# Reading an antibody interface, one replacement at a time

The target is an anti-anti-sigma factor from Amycolatopsis.

Target sequence: MSTPFTTSLGEAPDGGRVLTLTGEIDLTNVEELRTALDLATRDVRPVTVDLTRVEYLDSSGLTSLFAYTDDHELRIVASSLLARVLNVSGLTQVADVTIVD

Starting design, an antibody Fv with a heavy chain (H:) and a light chain (L:): VH: DVQLQESGPSLVKPSQTLSLTCSVTGDTNIFKKRSWIRKFPGNRLEYMGYVIGFDYTYYNPSLKSRISITRDTSKNQYYLDLNSVTTEDTATYYCANGPSAYWGQGTLVTVSA VL: DIVLTQSPATLSVTPGNSVSLSCRASQSVYYRLHWYQQKSHESPRLLIKFLSELISGIPSRFSGSGSGTDFTLSINSVETEDFGMYFCQQHDYFTRTFGGGTKLEIK

Predicted complex (target, then binder):
Amino acid sequence: MSTPFTTSLGEAPDGGRVLTLTGEIDLTNVEELRTALDLATRDVRPVTVDLTRVEYLDSSGLTSLFAYTDDHELRIVASSLLARVLNVSGLTQVADVTIVD
Amino acid sequence: DVQLQESGPSLVKPSQTLSLTCSVTGDTNIFKKRSWIRKFPGNRLEYMGYVIGFDYTYYNPSLKSRISITRDTSKNQYYLDLNSVTTEDTATYYCANGPSAYWGQGTLVTVSA
Amino acid sequence: DIVLTQSPATLSVTPGNSVSLSCRASQSVYYRLHWYQQKSHESPRLLIKFLSELISGIPSRFSGSGSGTDFTLSINSVETEDFGMYFCQQHDYFTRTFGGGTKLEIK
């Protein structure tokens, strides 16, 4: 039984690619996240990962985001709910992270 | 300049654990990927995995039941443990940093009875 | 799994001439294709990342091109220091693989 979350791939008005994640990310659903990240990043970079609707993100989710940090492949947008976990993990040092309130 | 140096045994018996150390100088940033790659006889290269940050890891699926990559940030070192080795694990082992732009000199490990 | 097939296995060239080394992927790897050089008695080094982005310090006689499944490393006017092994490499989250290599040698 996996924790439900949803992914959506879209475009920003400027044509940039956006992967939107909704819900909670943990070990039970992280393979779905990894598949979504691979699909989003396979043919363009950078990609914006929108975490503003993510309520929980554990170490497996963080590991998946770290896999795509080379050469700033990811830009990350998150709510203040996740700000501390993203900062403490060090993801803010290897990706462009923007916190929105 | 970033420098990486592998160290550990050059001979390991079958069924034992191969344990190697990579010492990193010139870069203490733990948010760079710390990788292990090996080169088999015949020039085939295999990416083994990495550690980044506070022990976030990725392992090649072909090895994930046998491999562990860990680190000691106070020593600026990271480690490879490969369990239950066979003669097919004989290879030159490299550690590498970042997007695999900086490699150590490599260390030959032979698995033989 | 993705397989990278490099050809030719060995390429003999007289210094001053230009060469092209081929890497073919069993399925599309899009832009995530990189090239490494390994000279005798040296560790591999990254030459080109993401198809065509030349690594700082690598001579401009090296260039990369291709798309999808077919990729080429070009060396314009080969110099004696260029002899050695050349590997292509691809990655995604679930796989990272190298090709079997091309040996570039003096004719």

In these notes, both the structures and the effects on binding are computed inferences, not observations. Residues are numbered sequentially along each chain.

## CDR-H2 with the light-chain loops L1 and L3

The first mutant carries H:p.Tyr50Trp/H:p.Phe54Leu/L:p.Tyr31Glu, two replacements in CDR-H2 and one in CDR-L1. Together they are expected to enhance affinity over the starting design, so this mutant becomes the working design. H:Tyr50 only grazes target Ala67, and H:Trp50 only grazes target Thr63. H:Phe54 rests on target Ser89, a contact H:Leu54 does not keep. L:Tyr31 bonds through its side chain to the backbone of target Thr41 and Val44; L:Glu31 instead pairs backbone to backbone with target Arg42. Its negative charge plausibly suits the nearby arginine, although target Asp43 is also close and acidic. Nothing here separates the three contributions.

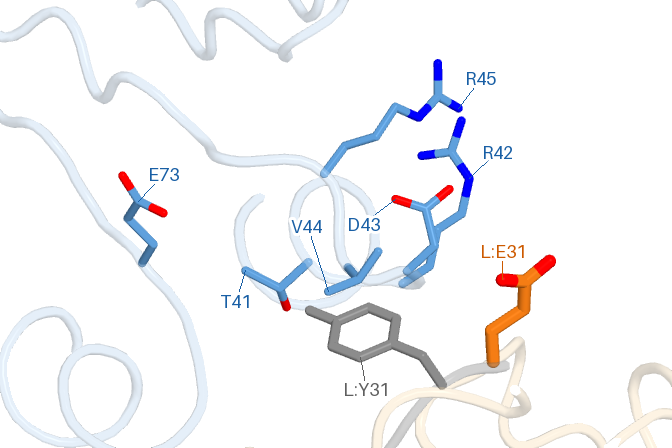
L:p.Tyr31Glu in close-up, with the old side chain gray, the new one orange and target residues, including Arg42, Asp43 and Val44, blue. Here and below, any dashes link polar atoms that lie close in one sampled model; the text counts only contacts that most of the models share.

In CDR-L3, the next mutant has L:p.Asp92Gly. It is expected to enhance affinity relative to the working design, and is carried forward. Neither L:Asp92 nor L:Gly92 holds a lasting contact with the target, so any benefit must be indirect. Around it, H:Trp50 and L:Phe94 now pack on target Ala67, and L:Arg32 gains a hydrogen bond to target Thr41, while L:Tyr93 loses its packing on target Arg34. One possible reason is that removing a negative charge helps near a target surface that contains several aspartates.

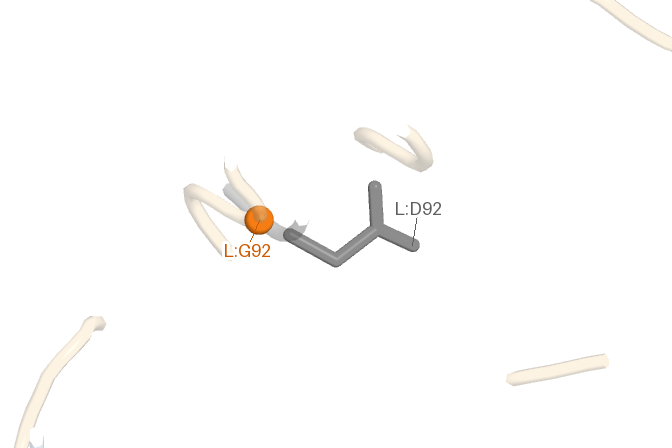
L:p.Asp92Gly in close-up, with no target residue near enough to be drawn.

L:p.Arg32Asn changes a CDR-L1 residue that reaches into the acidic part of the site. This mutant is expected to reduce affinity strongly, and the working design stays as it was. L:Arg32 forms a salt bridge with target Asp38 and hydrogen bonds to the backbone of Asp38 and Thr41, as well as to the Thr41 side chain. Asparagine is polar but neutral, so it cannot replace the salt bridge. The model gives no reliable placement for this mutant, however, so its new contacts cannot be read, nor can the size of the loss be traced to them.

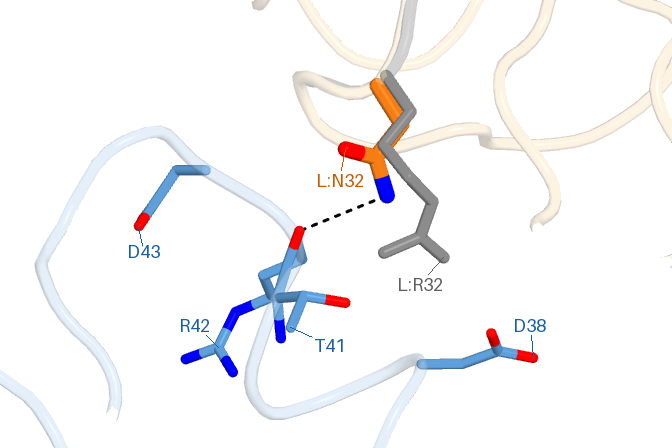
L:p.Arg32Asn in close-up, with target Asp38, Thr41, Arg42 and Asp43.

Back in CDR-L3, L:p.Tyr93Asp exchanges an aromatic ring for a short acid. Affinity is expected to be reduced, and the replacement is not kept. L:Tyr93 packs against target Thr41, Ala67, Tyr68, Asp71 and His72, and hydrogen-bonds to His72. L:Asp93 keeps packing only on Tyr68; its backbone bonds to target Asp38, but its side chain sits near that residue's matching negative charge. Less aromatic surface and an unfavorable pairing of charges together offer a reasonable explanation.

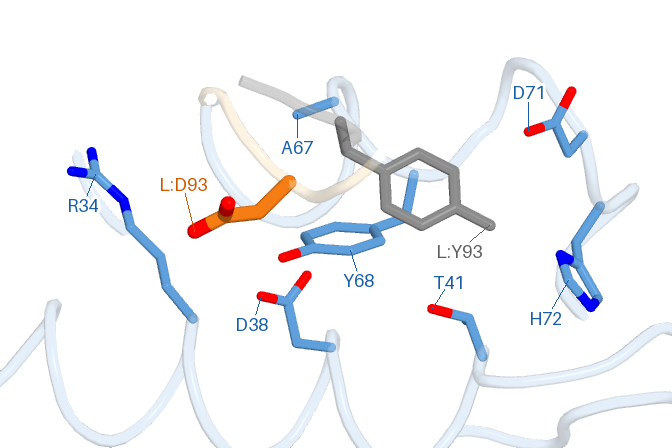
L:p.Tyr93Asp in close-up, with target residues including Asp38, Ala67, Tyr68 and His72.

## CDR-H1, then changes spanning both chains

The CDR-H1 mutant H:p.Lys32Arg keeps the positive charge but changes the side chain that carries it. It is expected to reduce affinity, leaving the working design in place. H:Lys32 packs on target Asp70, where a positive charge is welcome. H:Arg32 loses that contact and merely brushes target Val94. The likely lesson is that having the right charge is not enough if the longer, bulkier side chain settles away from its acidic neighbor.

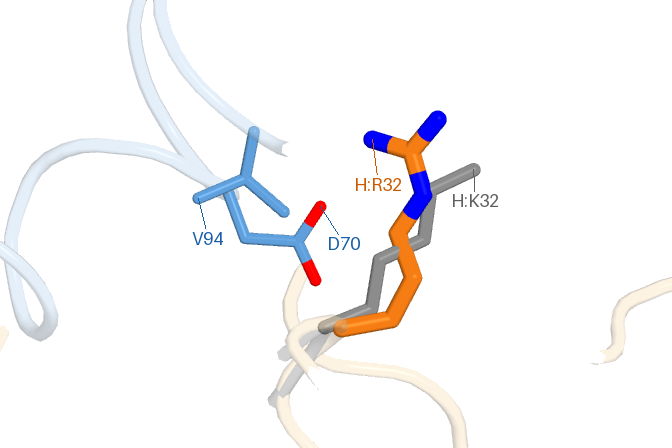
H:p.Lys32Arg in close-up, with target Asp70 and Val94.

Three positions change at once in H:p.Ile52Lys/L:p.Tyr93His/L:p.Phe94Gly, which joins CDR-H2 to CDR-L3. The triple mutant is expected to reduce affinity strongly, and none of it is carried forward. H:Ile52 packs on target Phe66. H:Lys52 keeps that contact and adds a salt bridge with target Asp70, plus hydrogen bonds to Thr69 and the Phe66 backbone. On the light chain, L:His93 packs on Asp38 instead of the broad patch covered by L:Tyr93, while L:Gly94 gives up the packing of L:Phe94 on target Arg34 and Ala67. Lost aromatic surface may outweigh the new polar contacts, but the replacements cannot be ranked individually.

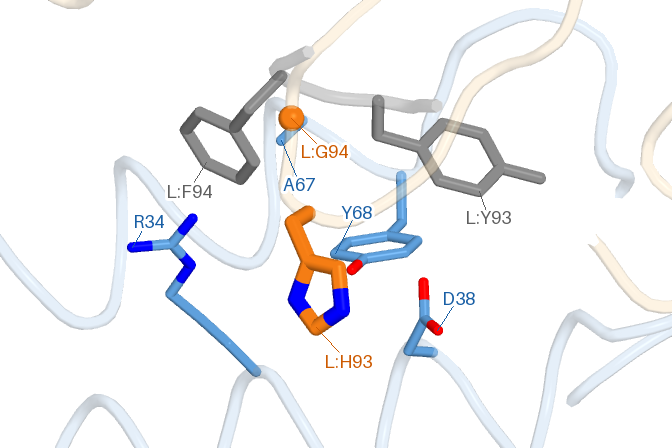
L:p.Tyr93His/L:p.Phe94Gly in close-up, the old binder laid onto the new pose, with target Arg34, Asp38, Ala67 and Tyr68.

Another mutant combines H:p.Trp50Tyr/L:p.Arg32Lys/L:p.Tyr93Gly. A strong reduction in affinity is expected, so the working design is again retained. Before the change, H:Trp50 packs on target Ala67, L:Arg32 engages Asp38 and Thr41, and L:Tyr93 covers Ala67, Tyr68 and their neighbors. L:Lys32 retains a positive charge, but L:Gly93 has no side chain with which to replace the tyrosine ring. That loss may contribute. With no dependable placement for the mutant, its contacts cannot show how much each replacement matters.

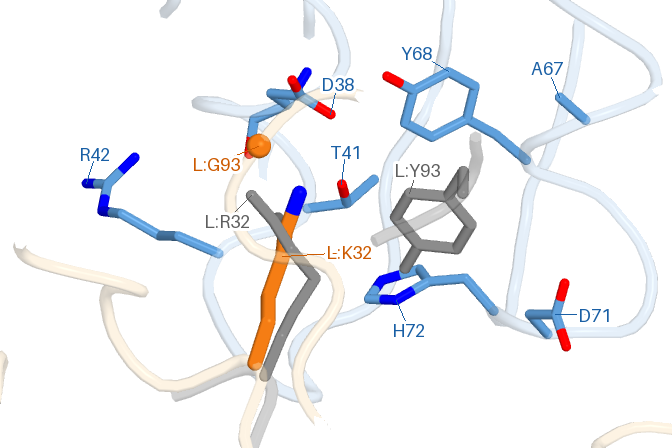
L:p.Arg32Lys/L:p.Tyr93Gly in close-up, the mutant laid onto the earlier design's pose, with target residues including Asp38, Thr41, Ala67 and Tyr68.

## CDR-H2 around target Phe66

H:p.Tyr56Asp tests an aromatic position in CDR-H2. The mutant is expected to reduce affinity and is set aside. H:Tyr56 packs on target Thr63 and Phe66. H:Asp56 stays against Thr63 and gains a hydrogen bond to it, but no longer covers Phe66. A small charged group is probably a poor substitute for an aromatic ring beside phenylalanine. Contacts elsewhere shift as well, including the loss of the hydrogen bond from H:Asn29 to the backbone of target Gln93.

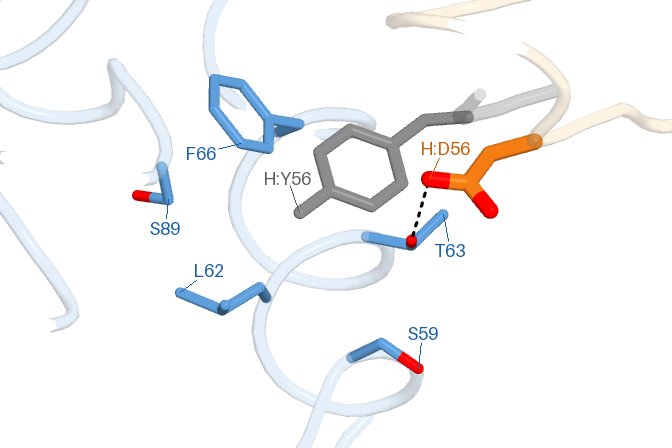
H:p.Tyr56Asp in close-up, with target Ser59, Leu62, Thr63, Phe66 and Ser89.

Nearby, H:p.Ile52Ala trims a branched hydrophobic side chain to a methyl group. This mutant is expected to enhance affinity by a large margin, and it becomes the working design. Both H:Ile52 and H:Ala52 pack on target Phe66. With alanine in place, H:Trp50 also packs on Phe66, H:Lys33 hydrogen-bonds to the backbone of Thr69, and H:Leu54 pairs backbone to backbone with Ser89. H:Phe31 loses its contact with Phe66. The smaller side chain may leave room for its neighbors to settle more closely.

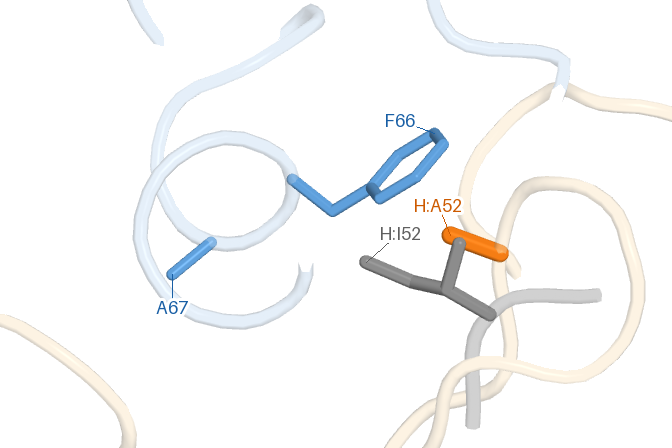
H:p.Ile52Ala in close-up, with target Phe66 and Ala67.

## CDR-L3 and CDR-H2 revisited

L:p.Gly92Gln puts a larger, neutral polar side chain where the working design has glycine. Affinity is expected to stay about the same, and glycine is kept. L:Gly92 skims target Asp38 and Tyr68; L:Gln92 still only skims Asp38. Elsewhere, L:Phe50 and L:His91 gain packing on Asp71, while L:Tyr93 loses its contacts with Ala67 and Tyr68. These gains and losses may roughly balance.

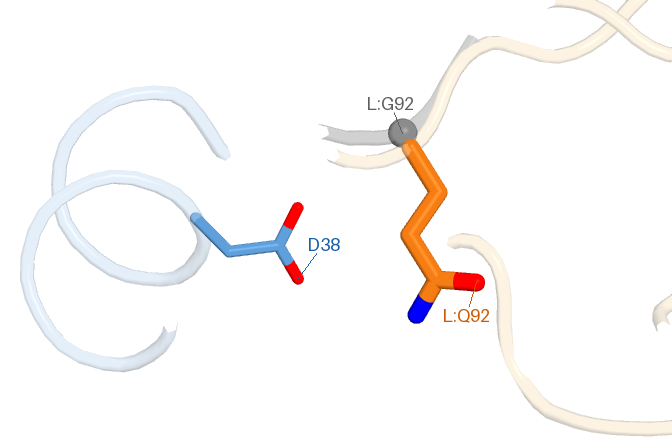
L:p.Gly92Gln in close-up, with target Asp38.

The next mutant is H:p.Gly53Ser/L:p.Glu53Val/L:p.Tyr93Asp. Little change in affinity is expected, so the working design is not replaced. H:Ser53 packs on target Phe66 and hydrogen-bonds to the backbone of Ser89, where H:Gly53 had only light contact. L:Glu53 barely meets Val44, and L:Val53 holds no lasting contact. L:Tyr93 packs on Arg34, Ser64, Ala67 and Tyr68 and hydrogen-bonds to Ser64; L:Asp93 retains only a hydrogen bond from its backbone to Asp38. The new serine contacts might offset the lost tyrosine contacts, but the combination cannot prove it.

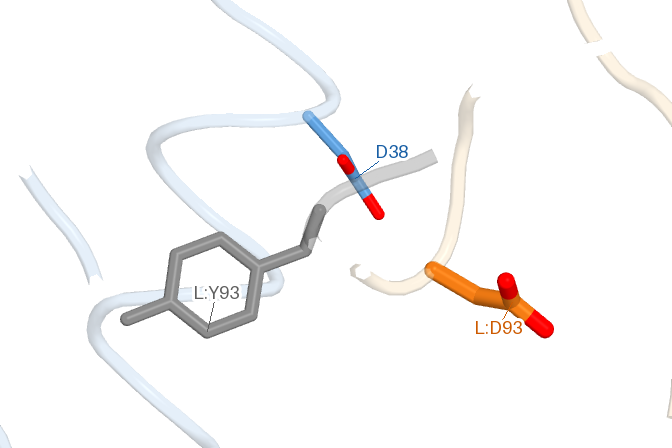
L:p.Tyr93Asp in close-up, the old binder laid onto the new pose, with target Asp38.

H:p.Gly53Arg places a long, positively charged side chain at the same CDR-H2 position. It is expected to reduce affinity strongly, and is not carried forward. H:Gly53 lies lightly against target Phe66 and Ser89. H:Arg53 makes only glancing contact with Val88 and Ser89, and the backbone pairing between H:Leu54 and Ser89 disappears. The added bulk may disturb the loop without finding an acidic partner, though these few contacts do not fully account for so large a drop.

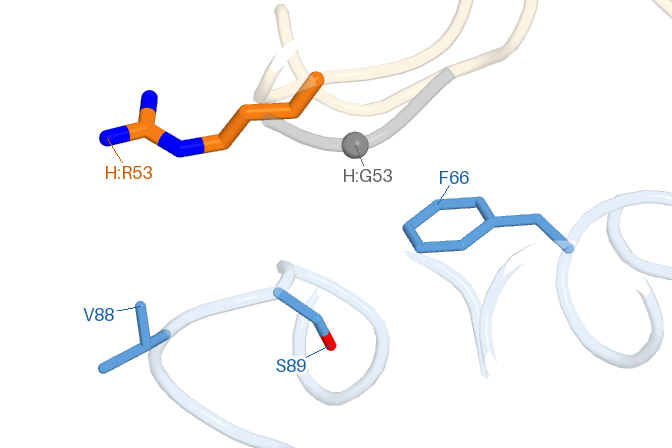
H:p.Gly53Arg in close-up, with target Phe66, Val88 and Ser89.

Three loops change in H:p.Lys33His/H:p.Trp50Tyr/L:p.Gly92Val. The mutant is expected to reduce affinity strongly, and the working design remains. H:Lys33 forms a salt bridge with target Asp71 and hydrogen bonds to the backbone of Phe66, Ala67 and Thr69. H:His33 instead only packs on Ala67 and Asp70. H:Trp50 covers Thr63, Phe66 and Ala67, whereas H:Tyr50 just touches Ala67; L:Val92 has only slight contact with Asp38. Losing lysine's polar network and tryptophan's broad surface is a plausible cause, with their shares unresolved.

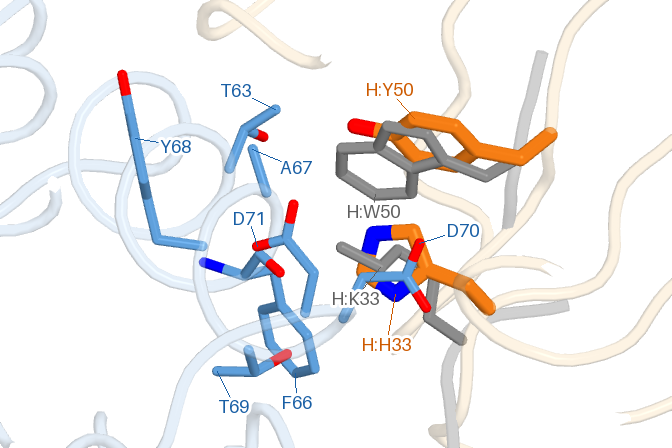
H:p.Lys33His/H:p.Trp50Tyr in close-up, with target residues including Phe66, Ala67, Thr69 and Asp71.

H:p.Trp50Tyr alone then isolates one part of that combination. It is expected to reduce affinity, but less severely than the triple mutant, and tryptophan stays. H:Tyr50 again gives up packing on target Thr63 and Phe66 and only touches Ala67. Tyrosine is aromatic too, but smaller, which may explain the poorer coverage. The rest of the triple mutant's loss must come from its other replacements or from their combined effect.

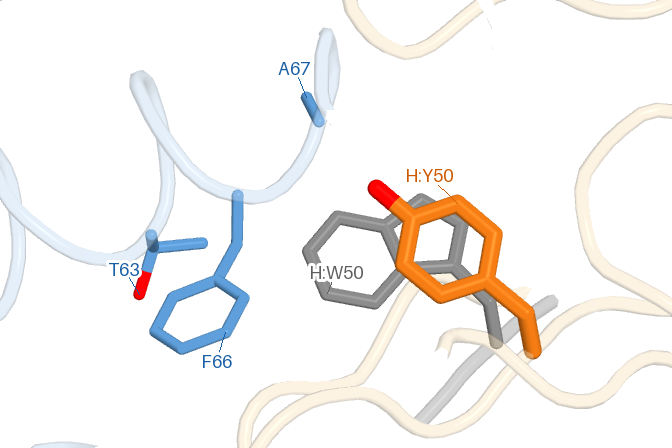
H:p.Trp50Tyr in close-up, with target Thr63, Phe66 and Ala67.

## CDR-H1 and CDR-L1 at the edges

In CDR-H1, H:p.Phe31Leu replaces an aromatic side chain with an aliphatic one. The two designs are expected to have about the same affinity, so phenylalanine is retained. H:Phe31 packs on target Gly90 and Gln93; H:Leu31 keeps Gln93 but loses Gly90. A hydrophobic side chain of either kind seems sufficient here, presumably because the remaining contact does not depend on a ring.

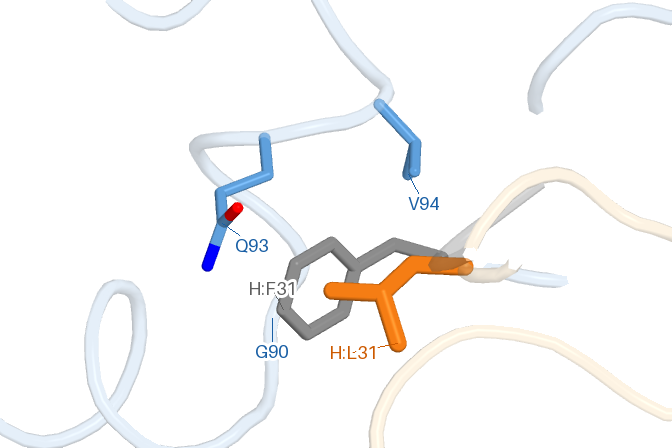
H:p.Phe31Leu in close-up, with target Gly90, Gln93 and Val94.

On the light chain, L:p.Tyr30Arg adds a positive charge to CDR-L1. The mutant is expected to reduce affinity and is not adopted. L:Tyr30 packs on target Leu39 and Arg42, while L:Arg30 keeps only Leu39. Next to it, L:Glu31 loses its backbone pairing with Arg42 and its packing on Asp43. A second arginine is probably an awkward neighbor for the target's Arg42.

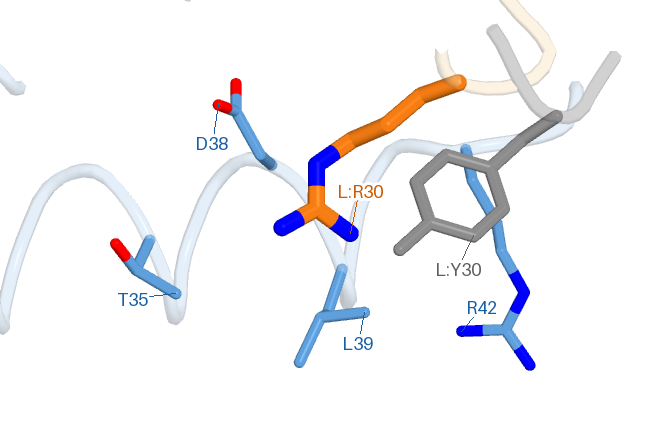
L:p.Tyr30Arg in close-up, with target Thr35, Asp38, Leu39 and Arg42.

L:p.Arg32Val removes the positive charge beside it. Affinity is expected to remain about the same, and the working design still carries arginine. L:Arg32 has a salt bridge with target Asp38, a hydrogen bond to that residue's backbone, and packing on Asp38, Thr41 and Arg42. L:Val32 retains only the Arg42 packing. L:His91 gains contact with Asp71, but L:Tyr93 loses Ala67 and Tyr68. The contacts do not explain why this costs so little when L:p.Arg32Asn, tested in an earlier working design, is predicted to cost so much.

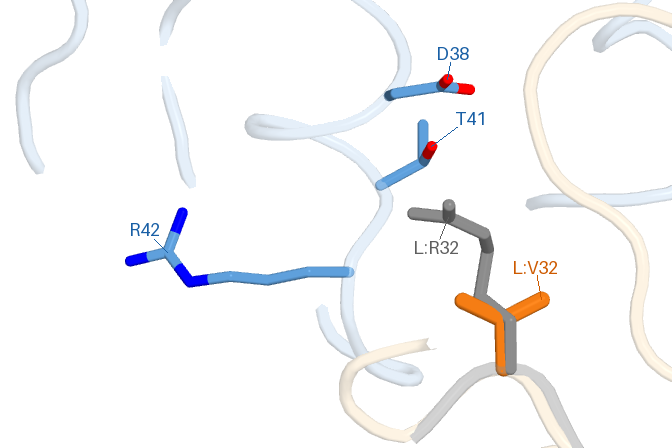
L:p.Arg32Val in close-up, with target Asp38, Thr41 and Arg42.

## The assembled interface

The best design overall is the H:p.Ile52Ala mutant, which also carries H:Trp50, H:Leu54, L:Glu31 and L:Gly92. Its affinity is expected to be far higher than that of the starting design.

Final design: VH: DVQLQESGPSLVKPSQTLSLTCSVTGDTNIFKKRSWIRKFPGNRLEYMGWVAGLDYTYYNPSLKSRISITRDTSKNQYYLDLNSVTTEDTATYYCANGPSAYWGQGTLVTVSA VL: DIVLTQSPATLSVTPGNSVSLSCRASQSVYERLHWYQQKSHESPRLLIKFLSELISGIPSRFSGSGSGTDFTLSINSVETEDFGMYFCQQHGYFTRTFGGGTKLEIK

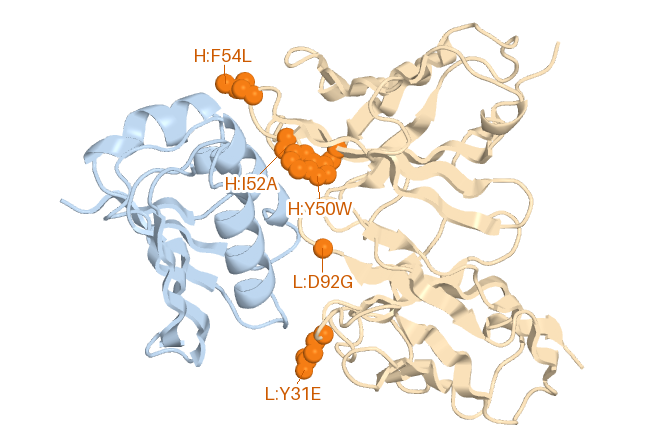
The whole final complex, with the target pale blue, the binder pale orange, and the side chains that differ from the start shown as orange spheres.

## What this target wants from a binder

The predictions favor a heavy chain that covers target Phe66 and Ala67 closely. At H:50 they prefer the broad surface of tryptophan to tyrosine, and at H:56 an aromatic tyrosine to aspartate. Position H:52 favors a small alanine over isoleucine; lysine there appears only in a poor combination. H:53 is best kept small, since arginine is strongly disfavored, while serine is tolerated in a mixed mutant.

Around target Asp70 and Asp71, positive side chains are useful if they reach their partners. H:Lys33 is the central example, though its replacement by histidine was never tested alone. H:Lys32 is preferred to arginine. At the edge near Gln93, H:31 appears to need only a hydrophobic side chain.

On the light chain, tyrosine at L:30 suits the surface around Leu39 and Arg42 better than another arginine. Glutamate at L:31 belongs to a favorable combination, but its own share is unknown. L:Arg32 makes convincing contacts with Asp38, yet the predictions disagree on how essential it is: asparagine looks very costly, valine nearly neutral. L:Tyr93 provides broad contact, and aspartate alone is unfavorable there, although a combination containing it holds steady. L:92 favors glycine over aspartate and accepts glutamine.

Overall, the predictions favor aromatic cover over Phe66 and Ala67, well-placed positive charge near the aspartates, and little bulk at H:52 and H:53. They advise against adding acids near Asp38, crowding Arg42 with more positive charge, or trading broad aromatic contact for a few new polar ones.